A Nanobody Against TFB5: Reading an Interface Through Its Mutants

The target is the general transcription and DNA repair factor IIH subunit TFB5, from Dikarya; the binder is a nanobody.

Target sequence: MPKAQKGALLQCDPPQMAMVRKIDRESGHAYILEEIDDRTCLVKENKVEEIKAKVKELMDAAMGMDEDDNDDKDSDLD

Starting nanobody: QVQLVESGGGVVQAGGSLRLSCAASGSISSKNTMAWYRQAPGNVRRLVAAISIGDGSTNYEDSVRGRFTISRDNAENTVSLQMNSLKPEDTAIYYCNVYDNFFGLRFISASWGQGTQVTVSS

Folding the sequences together gives this model.
């Protein structure tokens, strides 16, 4: 076993984990070190703030989709 | 820097009780959640109970609900886990940590303490 872990655990519900995996795929797998189960993964500690920024961007877009931006993006409609 | 010191573990008979304590220092804010995790041999570390520092709301794993109580004492950054009606299945190393909840995602600190062993004999 490695004696030093550079990862931070990320836990969430399975739909949110699917969002995290999508963010990771779109980044070229820059964020996830290990998928542990459907609610837990290990992410690079130095990428935590980047992941948060991507999540915030997605959440802000969802809250603003009410009327002002219906432009199709690289994310699928879920 | 964050330091986490777990204490209160031991050996008890099934049906018994233990009270664990966690002292955390360093960069802990009212936006954080303090939590207990446990790891049985050959298994992954899993959440047991959590308490929000800001509003005191709690969350429990189903298997411990009604038996375990997480609470925060008057000293900030210190939490306890009261464990009642202990079962052999509760045998594990118990760890304390802190996480940041961000849009329902829990980003758990990479800083783990040494843990405290709880052994429940039948």
């Amino acid at each position: 076993m490695p004696k030093a872990q550079k990862g931070a655990l990320l836990q969430c519900d399975p739909p949110q984990m699917a969002m995290v995996r999508k963010i990771d795929r779109e980044s070229g797998h820059a964020y996830i070190l290990e998928e542990i189960d459907d609610r837990t993964c290990l992410v690079k500690e130095n990428k935590v703030e980047e992941i948060k920024a991507k999540v915030k961007e997605l959440m802000d877009a969802a809250m603003g989709m009410d009327e002002d931006d219906n432009d199709d993006k690289d994310s699928d409609l879920d | 820097q964050v330091q986490l010191v777990e204490s209160g573990g031991g050996v008890v008979q099934a049906g018994g009780s233990l009270r664990l304590s966690c002292a955390a220092s360093g960069s802990i804010s009212s936006k954080n959640t303090m939590a207990w995790y446990r790891q049985a041999p050959g298994n992954v570390r899993r959440l047991v109970a959590a308490i929000s520092i800001g509003d005191g709301s709690t969350n429990y794993e189903d298997s411990v609900r009604g038996r375990f109580t997480i609470s925060r004492d008057n000293a900030e950054n210190t939490v306890s886990l009261q464990m009642n009606s202990l079962k052999p299945e509760d045998t594990a190393i118990y760890y304390c940590n802190v996480y940041d909840n961000f849009f329902g995602l829990r980003f758990i600190s990479a800083s783990w303490g040494q843990g405290t062993q709880v052994t429940v004999s039948s």

Every structure here, and every effect attributed to a sequence change, is computed by a structure prediction model rather than measured. Residues are numbered sequentially along each chain.

1. The first mutant carries G104V and R106W, both in CDR3, the nanobody's third variable loop. In the starting design, Gly104 only grazes target residues Gln11, Cys12 and Gln16, while Arg106 rests on the target's Gln11 and shares a backbone-to-backbone hydrogen bond with it. The pair is predicted to diminish binding severely, and the start remains the current lead. The model settles on no reliable placement, so there are no new contacts to read. Both mutations add hydrophobic bulk, which may fit poorly here, but the two effects cannot be separated.

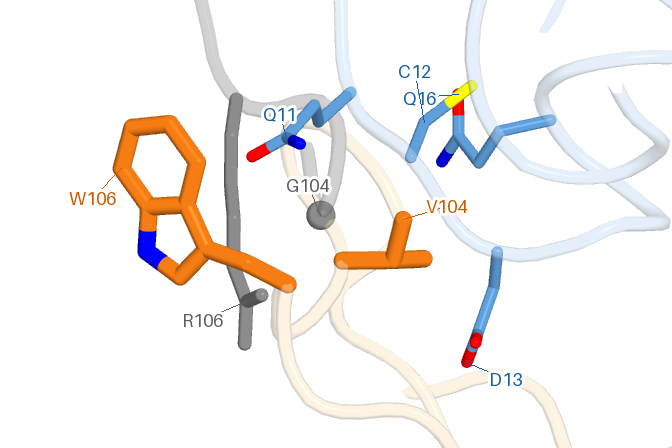
G104V and R106W in close-up, old side chains gray and new ones orange, with target residues Gln11, Cys12, Asp13 and Gln16 in blue. In every panel, a dashed line is a polar contact in that particular model; some don't hold up in repeat predictions, and the text doesn't count them.

2. The next mutant combines D100E, G104Q and F107M, all in CDR3. Asp100 forms a salt bridge with the target's Lys52, Gly104 lightly touches Gln11, Cys12 and Gln16, and Phe107 lies against Leu10, Val48, Ile51 and Lys52. Together the mutations are predicted to impair binding badly, and the current lead stands. The mutant's position on the target is uncertain. D100E keeps the negative charge, whereas G104Q adds a long polar side chain and F107M removes an aromatic ring; either of those may contribute.

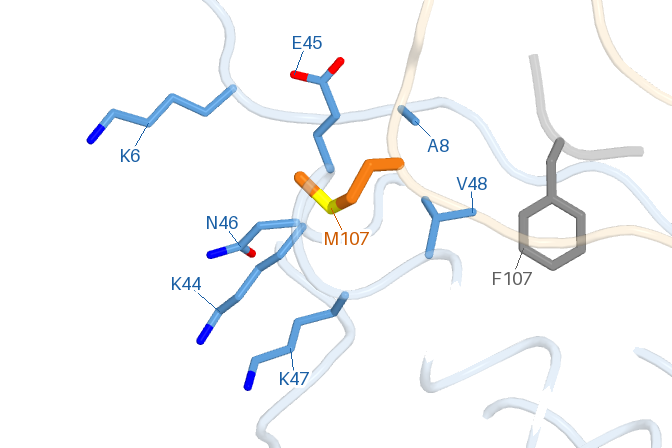
F107M, with the mutant laid onto the earlier design's pose, near target residues Lys6, Ala8, Lys44, Glu45, Asn46, Lys47 and Val48.

3. Here R106E joins A110H, again in CDR3. Arg106 contacts the target's Gln11 through its backbone hydrogen bond and its side chain; Ala110 sits against the target's Glu45. Binding is predicted to drop sharply, so the current lead is unchanged. No dependable interface is modelled. R106E reverses a charge and A110H puts a much larger side chain in a small one's place, but the result does not say which matters more.

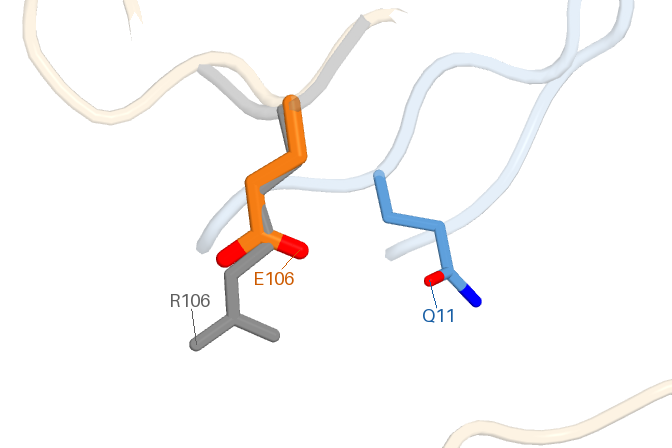
R106E beside the target's Gln11.

4. This mutant has three CDR3 mutations: F102L, G104V and R106D. Phe102 covers target residues Lys52, Val55 and Lys56; Gly104 and Arg106 have the contacts already described around Gln11. The combination is predicted to diminish binding greatly, and the current lead holds. Its pose cannot be trusted in detail. The loss of an aromatic ring, the added bulk at 104 and the reversed charge at 106 are all plausible contributors, with none isolated.

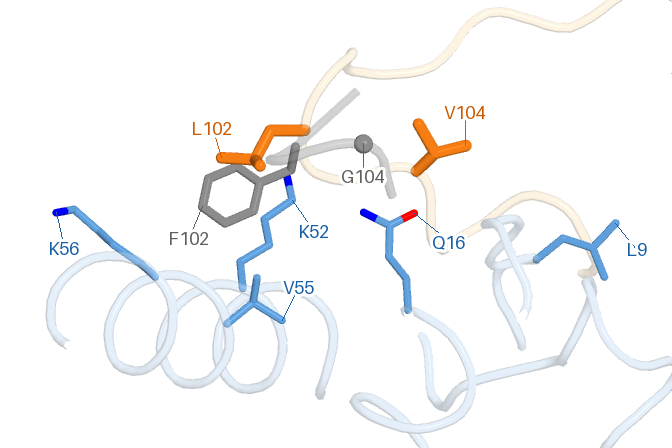
G104V and F102L, with the mutant laid onto the earlier design's pose, near target residues Leu9, Gln16, Lys52, Val55 and Lys56.

5. D100E is now paired with L105I. Asp100 holds its salt bridge to the target's Lys52, and Leu105 fills in against Leu10, Cys12, Gln16 and Val55. This mutant is predicted to improve binding clearly and becomes the current lead, carrying Glu100 and Ile105 forward. Glu100 keeps the salt bridge and Ile105 keeps all four neighbors, while the backbone hydrogen bond from Phe103 to the target's Gln16 disappears. The listed contacts therefore do not explain the gain; a better fit of isoleucine's branched shape is only a possibility.

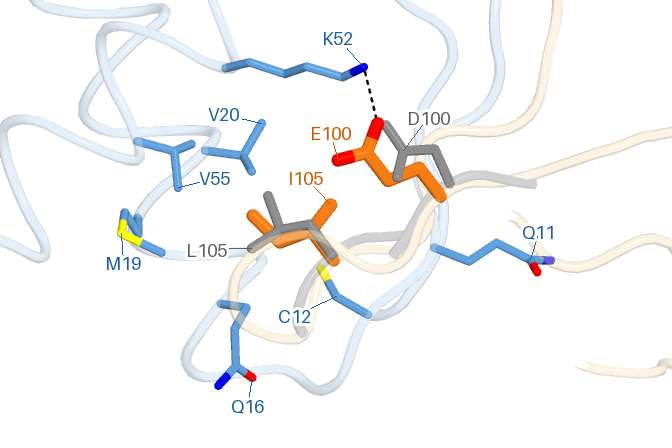
L105I and D100E among target residues Gln11, Cys12, Gln16, Met19, Val20, Lys52 and Val55.

6. Starting from that lead, the next mutant has F102L, I105V and F107W. Phe102 covers target residues Lys52, Val55 and Lys56, Ile105 packs among Leu10, Cys12, Gln16 and Val55, and Phe107 meets Leu10, Val48, Ile51 and Lys52. The trio is predicted to impair binding severely, leaving the current lead in place. No well-defined pose emerges. Two side chains shrink and one grows, so the hydrophobic surface may no longer match the target, though the responsible mutation is unknown.

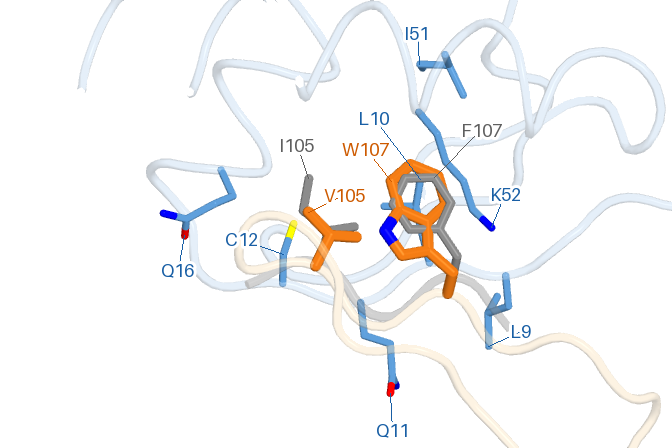
F107W and I105V near target residues Leu9, Leu10, Gln11, Cys12, Gln16, Ile51 and Lys52.

7. F103N and I105N place two asparagines in CDR3. Phe103 lies on target residues Val55, Lys56 and Met59, and Ile105 on Leu10, Cys12, Gln16 and Val55. Binding is predicted to fall drastically, and the current lead is kept. The model finds no convincing arrangement for either asparagine. Replacing two hydrophobic side chains with polar ones probably costs much of the greasy contact in this region.

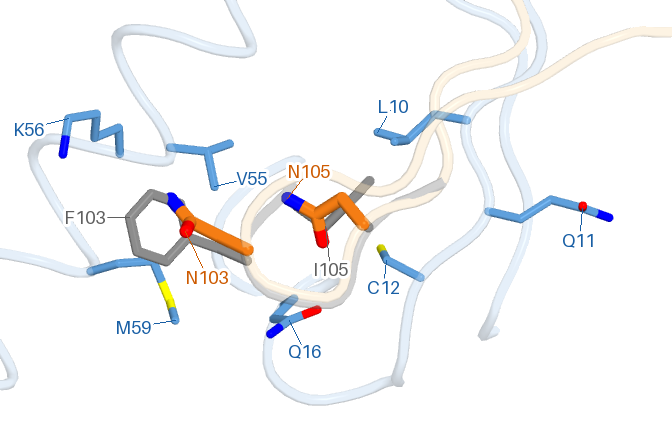
I105N and F103N near target residues Leu10, Gln11, Cys12, Gln16, Val55, Lys56 and Met59.

8. F103G is combined with I105L, which returns position 105 to its starting residue. The old Phe103 touches target residues Val55, Lys56 and Met59; Ile105 touches Leu10, Cys12, Gln16 and Val55. The mutant is predicted to diminish binding plainly, and the current lead remains. Leu105 retains its neighbors. Gly103 offers a backbone hydrogen bond to the target's Gln16 but no side chain to pack, and contacts from Phe102 to Val55 and from Ala110 to Ala8 and Glu45 also vanish. The lost hydrophobic cover is a likely cause.

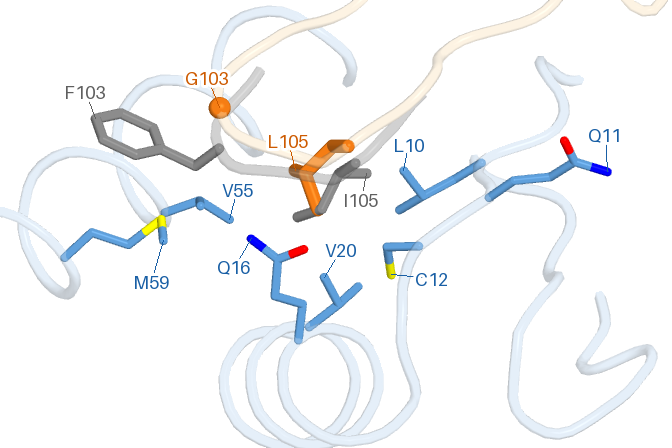
I105L and F103G near target residues Leu10, Gln11, Cys12, Gln16, Val20, Val55 and Met59.

9. F103R and I108G come next. Phe103 has the same three target neighbors, while Ile108 shares a backbone-to-backbone hydrogen bond with the target's Leu9 and packs on Leu9 and Gln11. Predicted binding is essentially unchanged, so the current lead is not replaced. The pose shifts. Arg103 still packs on Val55, Lys56 and Met59, adds a backbone hydrogen bond to Gln16 and a salt bridge to the target's Asp60, but brings its positive charge near Lys56. Gly108 keeps only the backbone bond; Trp112 gains contact with Leu9, while Phe102 loses Val55 and Ala110 loses Glu45. These gains and losses may roughly cancel.

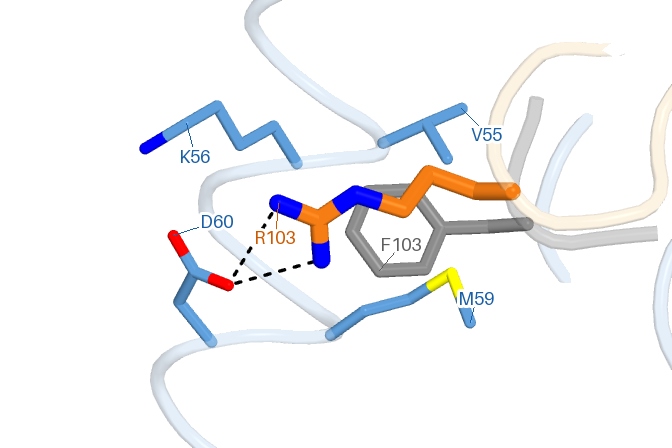
F103R near target residues Val55, Lys56, Met59 and Asp60.

10. This mutant changes three neighbors: R106T, F107L and I108F. Arg106 contacts the target's Gln11, Phe107 meets Leu10, Val48, Ile51 and Lys52, and Ile108 holds Leu9 and Gln11. Again, binding is predicted to be about level with the current lead, which stays. Thr106 and Phe108 preserve their predecessors' contacts, including both backbone hydrogen bonds. Leu107 keeps only Leu10 and Lys52, Ala110 loses Ala8 and Glu45, and the nanobody's Lys31 comes close to the like-charged Lys52. The preserved backbone bonds may help offset these losses.

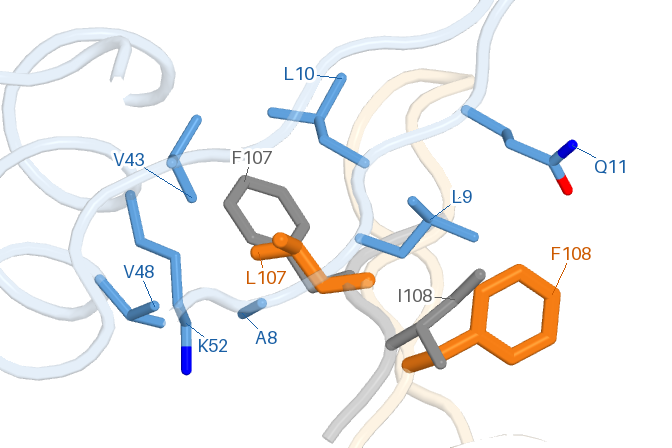
F107L and I108F near target residues Ala8, Leu9, Leu10, Gln11, Val43, Val48 and Lys52.

11. I105L and I108L exchange two isoleucines for leucines. Ile105 packs on target residues Leu10, Cys12, Gln16 and Val55; Ile108 packs on Leu9 and Gln11 and bonds to Leu9 through its backbone. The pair is predicted to impair binding severely, and the current lead survives. Yet Leu105 keeps its contacts and adds Val20, Leu108 keeps all of its own, and only Ala110's contact with Glu45 is lost. The contacts do not account for so large a drop.

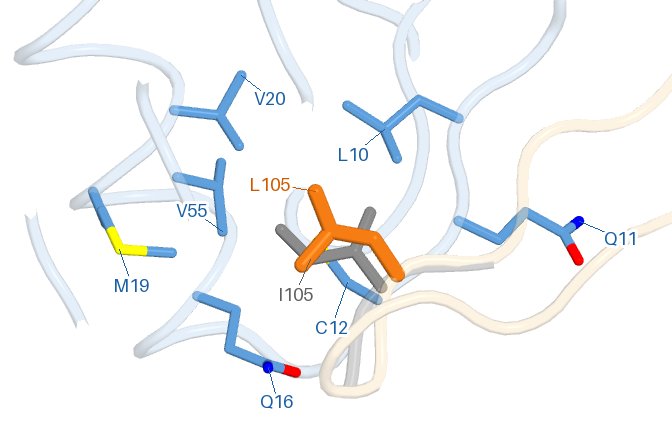
I105L near target residues Leu10, Gln11, Cys12, Gln16, Met19, Val20 and Val55.

12. F107Y and A110H are tested together. Phe107 touches target residues Leu10, Val48, Ile51 and Lys52; Ala110 touches Ala8 and Glu45. The mutant is predicted to diminish binding by a plain margin, so the current lead carries on. Tyr107 loses Ile51, His110 loses Ala8, and Phe102 loses Val55. Tyrosine's added hydroxyl may suit this largely hydrophobic spot less well, though A110H could share the blame.

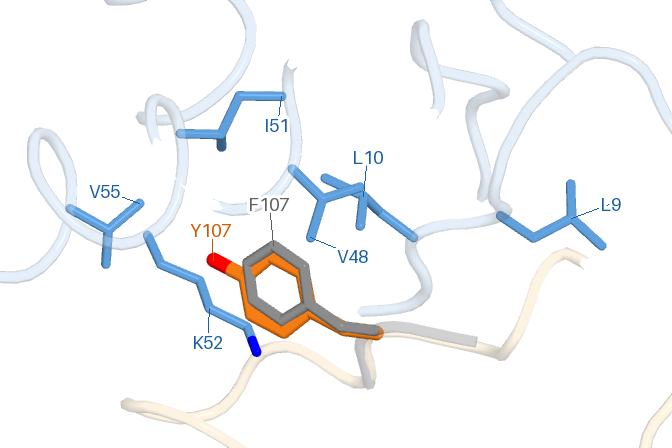
F107Y near target residues Leu9, Leu10, Val48, Ile51, Lys52 and Val55.

13. F102P and F107T remove two aromatic rings from CDR3. Phe102 lies over target residues Lys52, Val55 and Lys56, and Phe107 over Leu10, Val48, Ile51 and Lys52. Binding is predicted to suffer heavily, and the current lead is retained. The interface cannot be modelled with assurance. Losing so much hydrophobic surface at once is a reasonable explanation, but the share of each mutation is unknown.

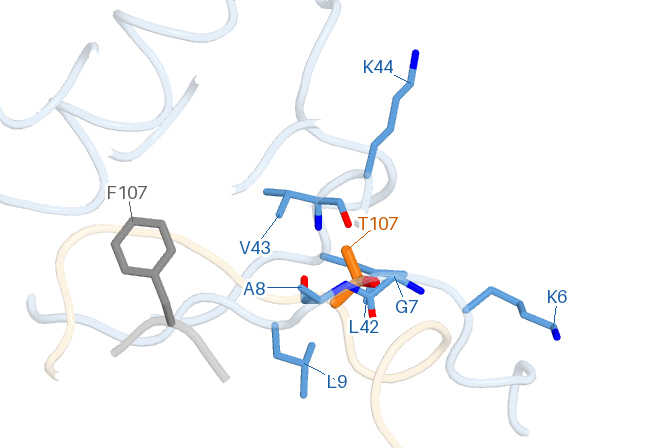
F107T, with the mutant laid onto the earlier design's pose, near target residues Lys6, Gly7, Ala8, Leu9, Leu42, Val43 and Lys44.

14. N32Y in CDR1 accompanies Y99H and F103W in CDR3. Asn32 and Tyr99 have no steady target contact, whereas Phe103 packs on target residues Val55, Lys56 and Met59. The trio is predicted to boost binding clearly and becomes the current lead, with Tyr32, His99 and Trp103 carried forward. Trp103 rests on Val55 and Met59; Arg106 gains a further hydrogen bond with Gln11, although Lys31 now sits near Lys52. Tryptophan's large aromatic surface may help, but the other two mutations could also contribute.

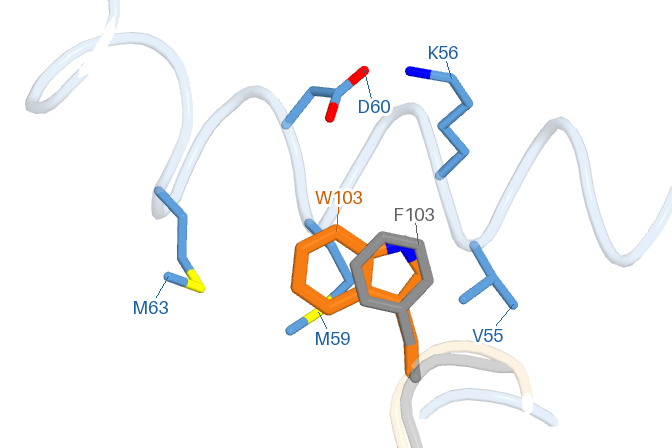
F103W near target residues Val55, Lys56, Met59, Asp60 and Met63.

15. W103L and I105L put leucine at both positions. Trp103 packs on target residues Val55 and Met59, and Ile105 on Leu10, Cys12, Gln16 and Val55. The double mutant is predicted to impair binding plainly, so the current lead stays put. Leu103 gains Lys56 and a backbone hydrogen bond to Gln16, but Leu105 keeps only Leu10 and Val55. Phe102 loses Val55, Ala110 loses Ala8 and Glu45, and Glu100 approaches the target's like-charged Glu49. The thinner hydrophobic packing probably outweighs the gains.

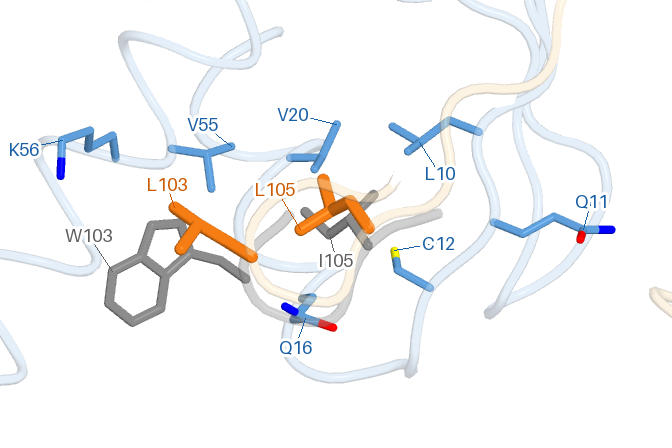
I105L and W103L near target residues Leu10, Gln11, Cys12, Gln16, Val20, Val55 and Lys56.

16. I105V and F107Y are modest changes in size and polarity. Ile105 contacts target residues Leu10, Cys12, Gln16 and Val55; Phe107 contacts Leu10, Val48, Ile51 and Lys52. Even so, binding is predicted to decline steeply, and the current lead is unaffected. The pose shifts, Val105 loses Val55, and Tyr107 loses Ile51. Valine's smaller side chain may leave a gap, but F107Y changes at the same time.

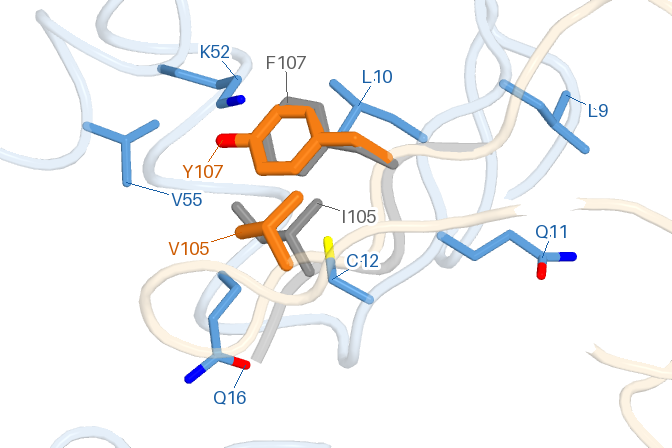
I105V and F107Y near target residues Leu9, Leu10, Gln11, Cys12, Gln16, Lys52 and Val55.

17. I105E is paired with I108L. Ile105 sits among target residues Leu10, Cys12, Gln16 and Val55, and Ile108 packs on Leu9 and Gln11 with a backbone bond to Leu9. The result is a very large predicted loss of binding, and the current lead endures. The modelled placement is too uncertain to interpret. A negative charge among largely hydrophobic neighbors is a likely problem, though I108L may add to it.

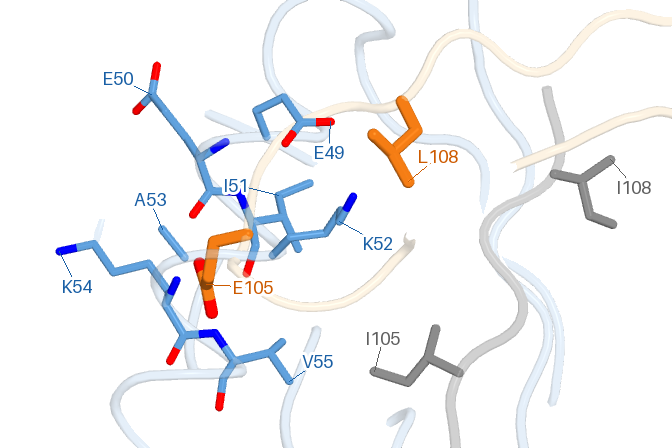
I105E and I108L, with the mutant laid onto the earlier design's pose, near target residues Glu49, Glu50, Ile51, Lys52, Ala53, Lys54 and Val55.

18. R106H joins F107Y. Arg106 packs on the target's Gln11 and hydrogen-bonds with it, including backbone to backbone; Phe107 meets Leu10, Val48, Ile51 and Lys52. The pair is predicted to diminish binding profoundly, leaving the current lead unchanged. Neither new residue has a trustworthy set of contacts. Tyrosine adds polarity at a mostly hydrophobic site and histidine shortens the side chain at 106, but their effects remain entangled.

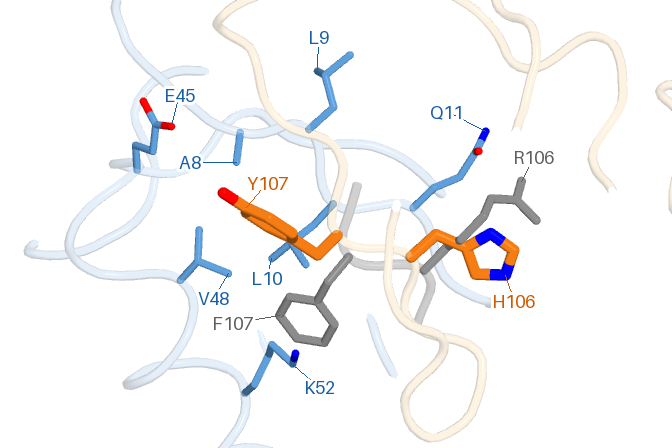
F107Y and R106H near target residues Ala8, Leu9, Leu10, Gln11, Glu45, Val48 and Lys52.

19. G54R in CDR2 is combined with E100T in CDR3. Gly54 has no steady target contact; Glu100 forms a salt bridge with the target's Lys52. The mutant is predicted to improve binding clearly and becomes the current lead, now with Arg54 and Thr100. Arg54 still makes no steady contact, and Thr100 replaces the salt bridge with a hydrogen bond to Lys52. Lys31 no longer crowds Lys52, while Ala110 loses Ala8. Relief of that like-charge proximity may help, but the contacts do not settle which mutation matters.

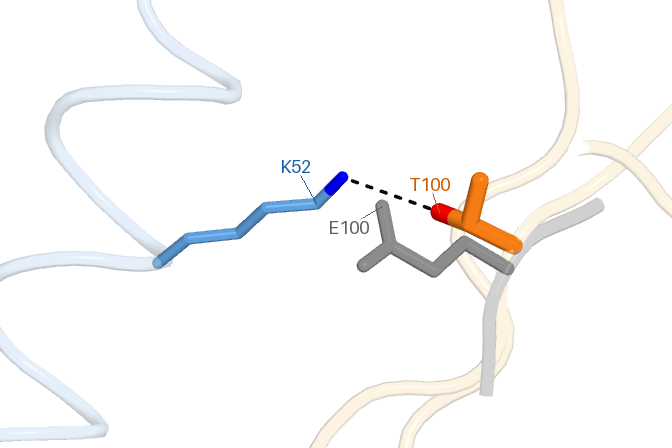
E100T beside the target's Lys52.

The last lead is the best design overall, with a large predicted gain over the start. It combines N32Y, G54R, Y99H, D100T, F103W and L105I.

Final nanobody: QVQLVESGGGVVQAGGSLRLSCAASGSISSKYTMAWYRQAPGNVRRLVAAISIRDGSTNYEDSVRGRFTISRDNAENTVSLQMNSLKPEDTAIYYCNVHTNFWGIRFISASWGQGTQVTVSS

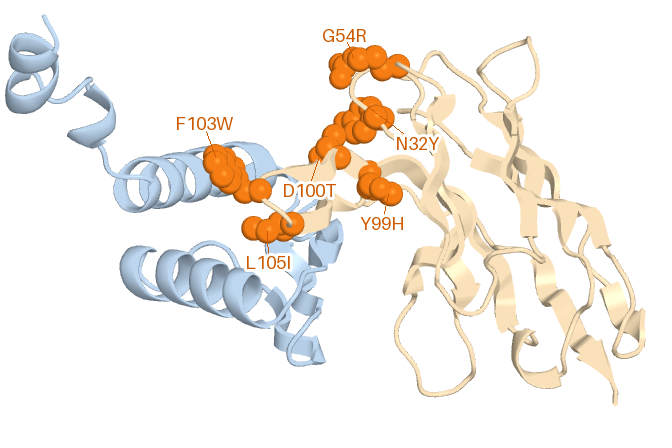
The whole final complex, with the target pale blue, the nanobody pale orange, and side chains that differ from the start shown as orange spheres.

What does this target want from a binder? The predictions favor a CDR3 that lays hydrophobic side chains across the target's Leu10, Val48, Ile51, Val55 and Met59, while its backbone bonds to Leu9 and Gln11.

At 105, isoleucine is favored: every mutant with leucine, valine, asparagine or glutamate in its place fares worse, always alongside another mutation. At 107, phenylalanine is the safest choice. Leucine appears in one mutant that holds level, but those with tyrosine, tryptophan, methionine or threonine all lose ground. At 103, a broad hydrophobic side chain such as tryptophan looks useful; arginine can be tolerated in one combination, while glycine and asparagine accompany losses. Phe102 is worth keeping, since leucine and proline appear there only in weaker mutants.

Position 100 suits a polar partner for Lys52, and threonine's hydrogen bond can serve in place of an acid's salt bridge. At 106 and 108, the backbone bonds deserve protection. Threonine at 106, and glycine or phenylalanine at 108, occur in mutants that hold level, whereas acidic residues at 106 and leucine at 108 occur only in losing ones. Small residues at 104 and 110 are the cautious choice, as every larger replacement tried there accompanies a loss.

Avoid burying charge or extra polarity at 105, and avoid trimming several hydrophobic contacts at once. Most of these mutations were tested in company, so these are predicted preferences, not isolated effects.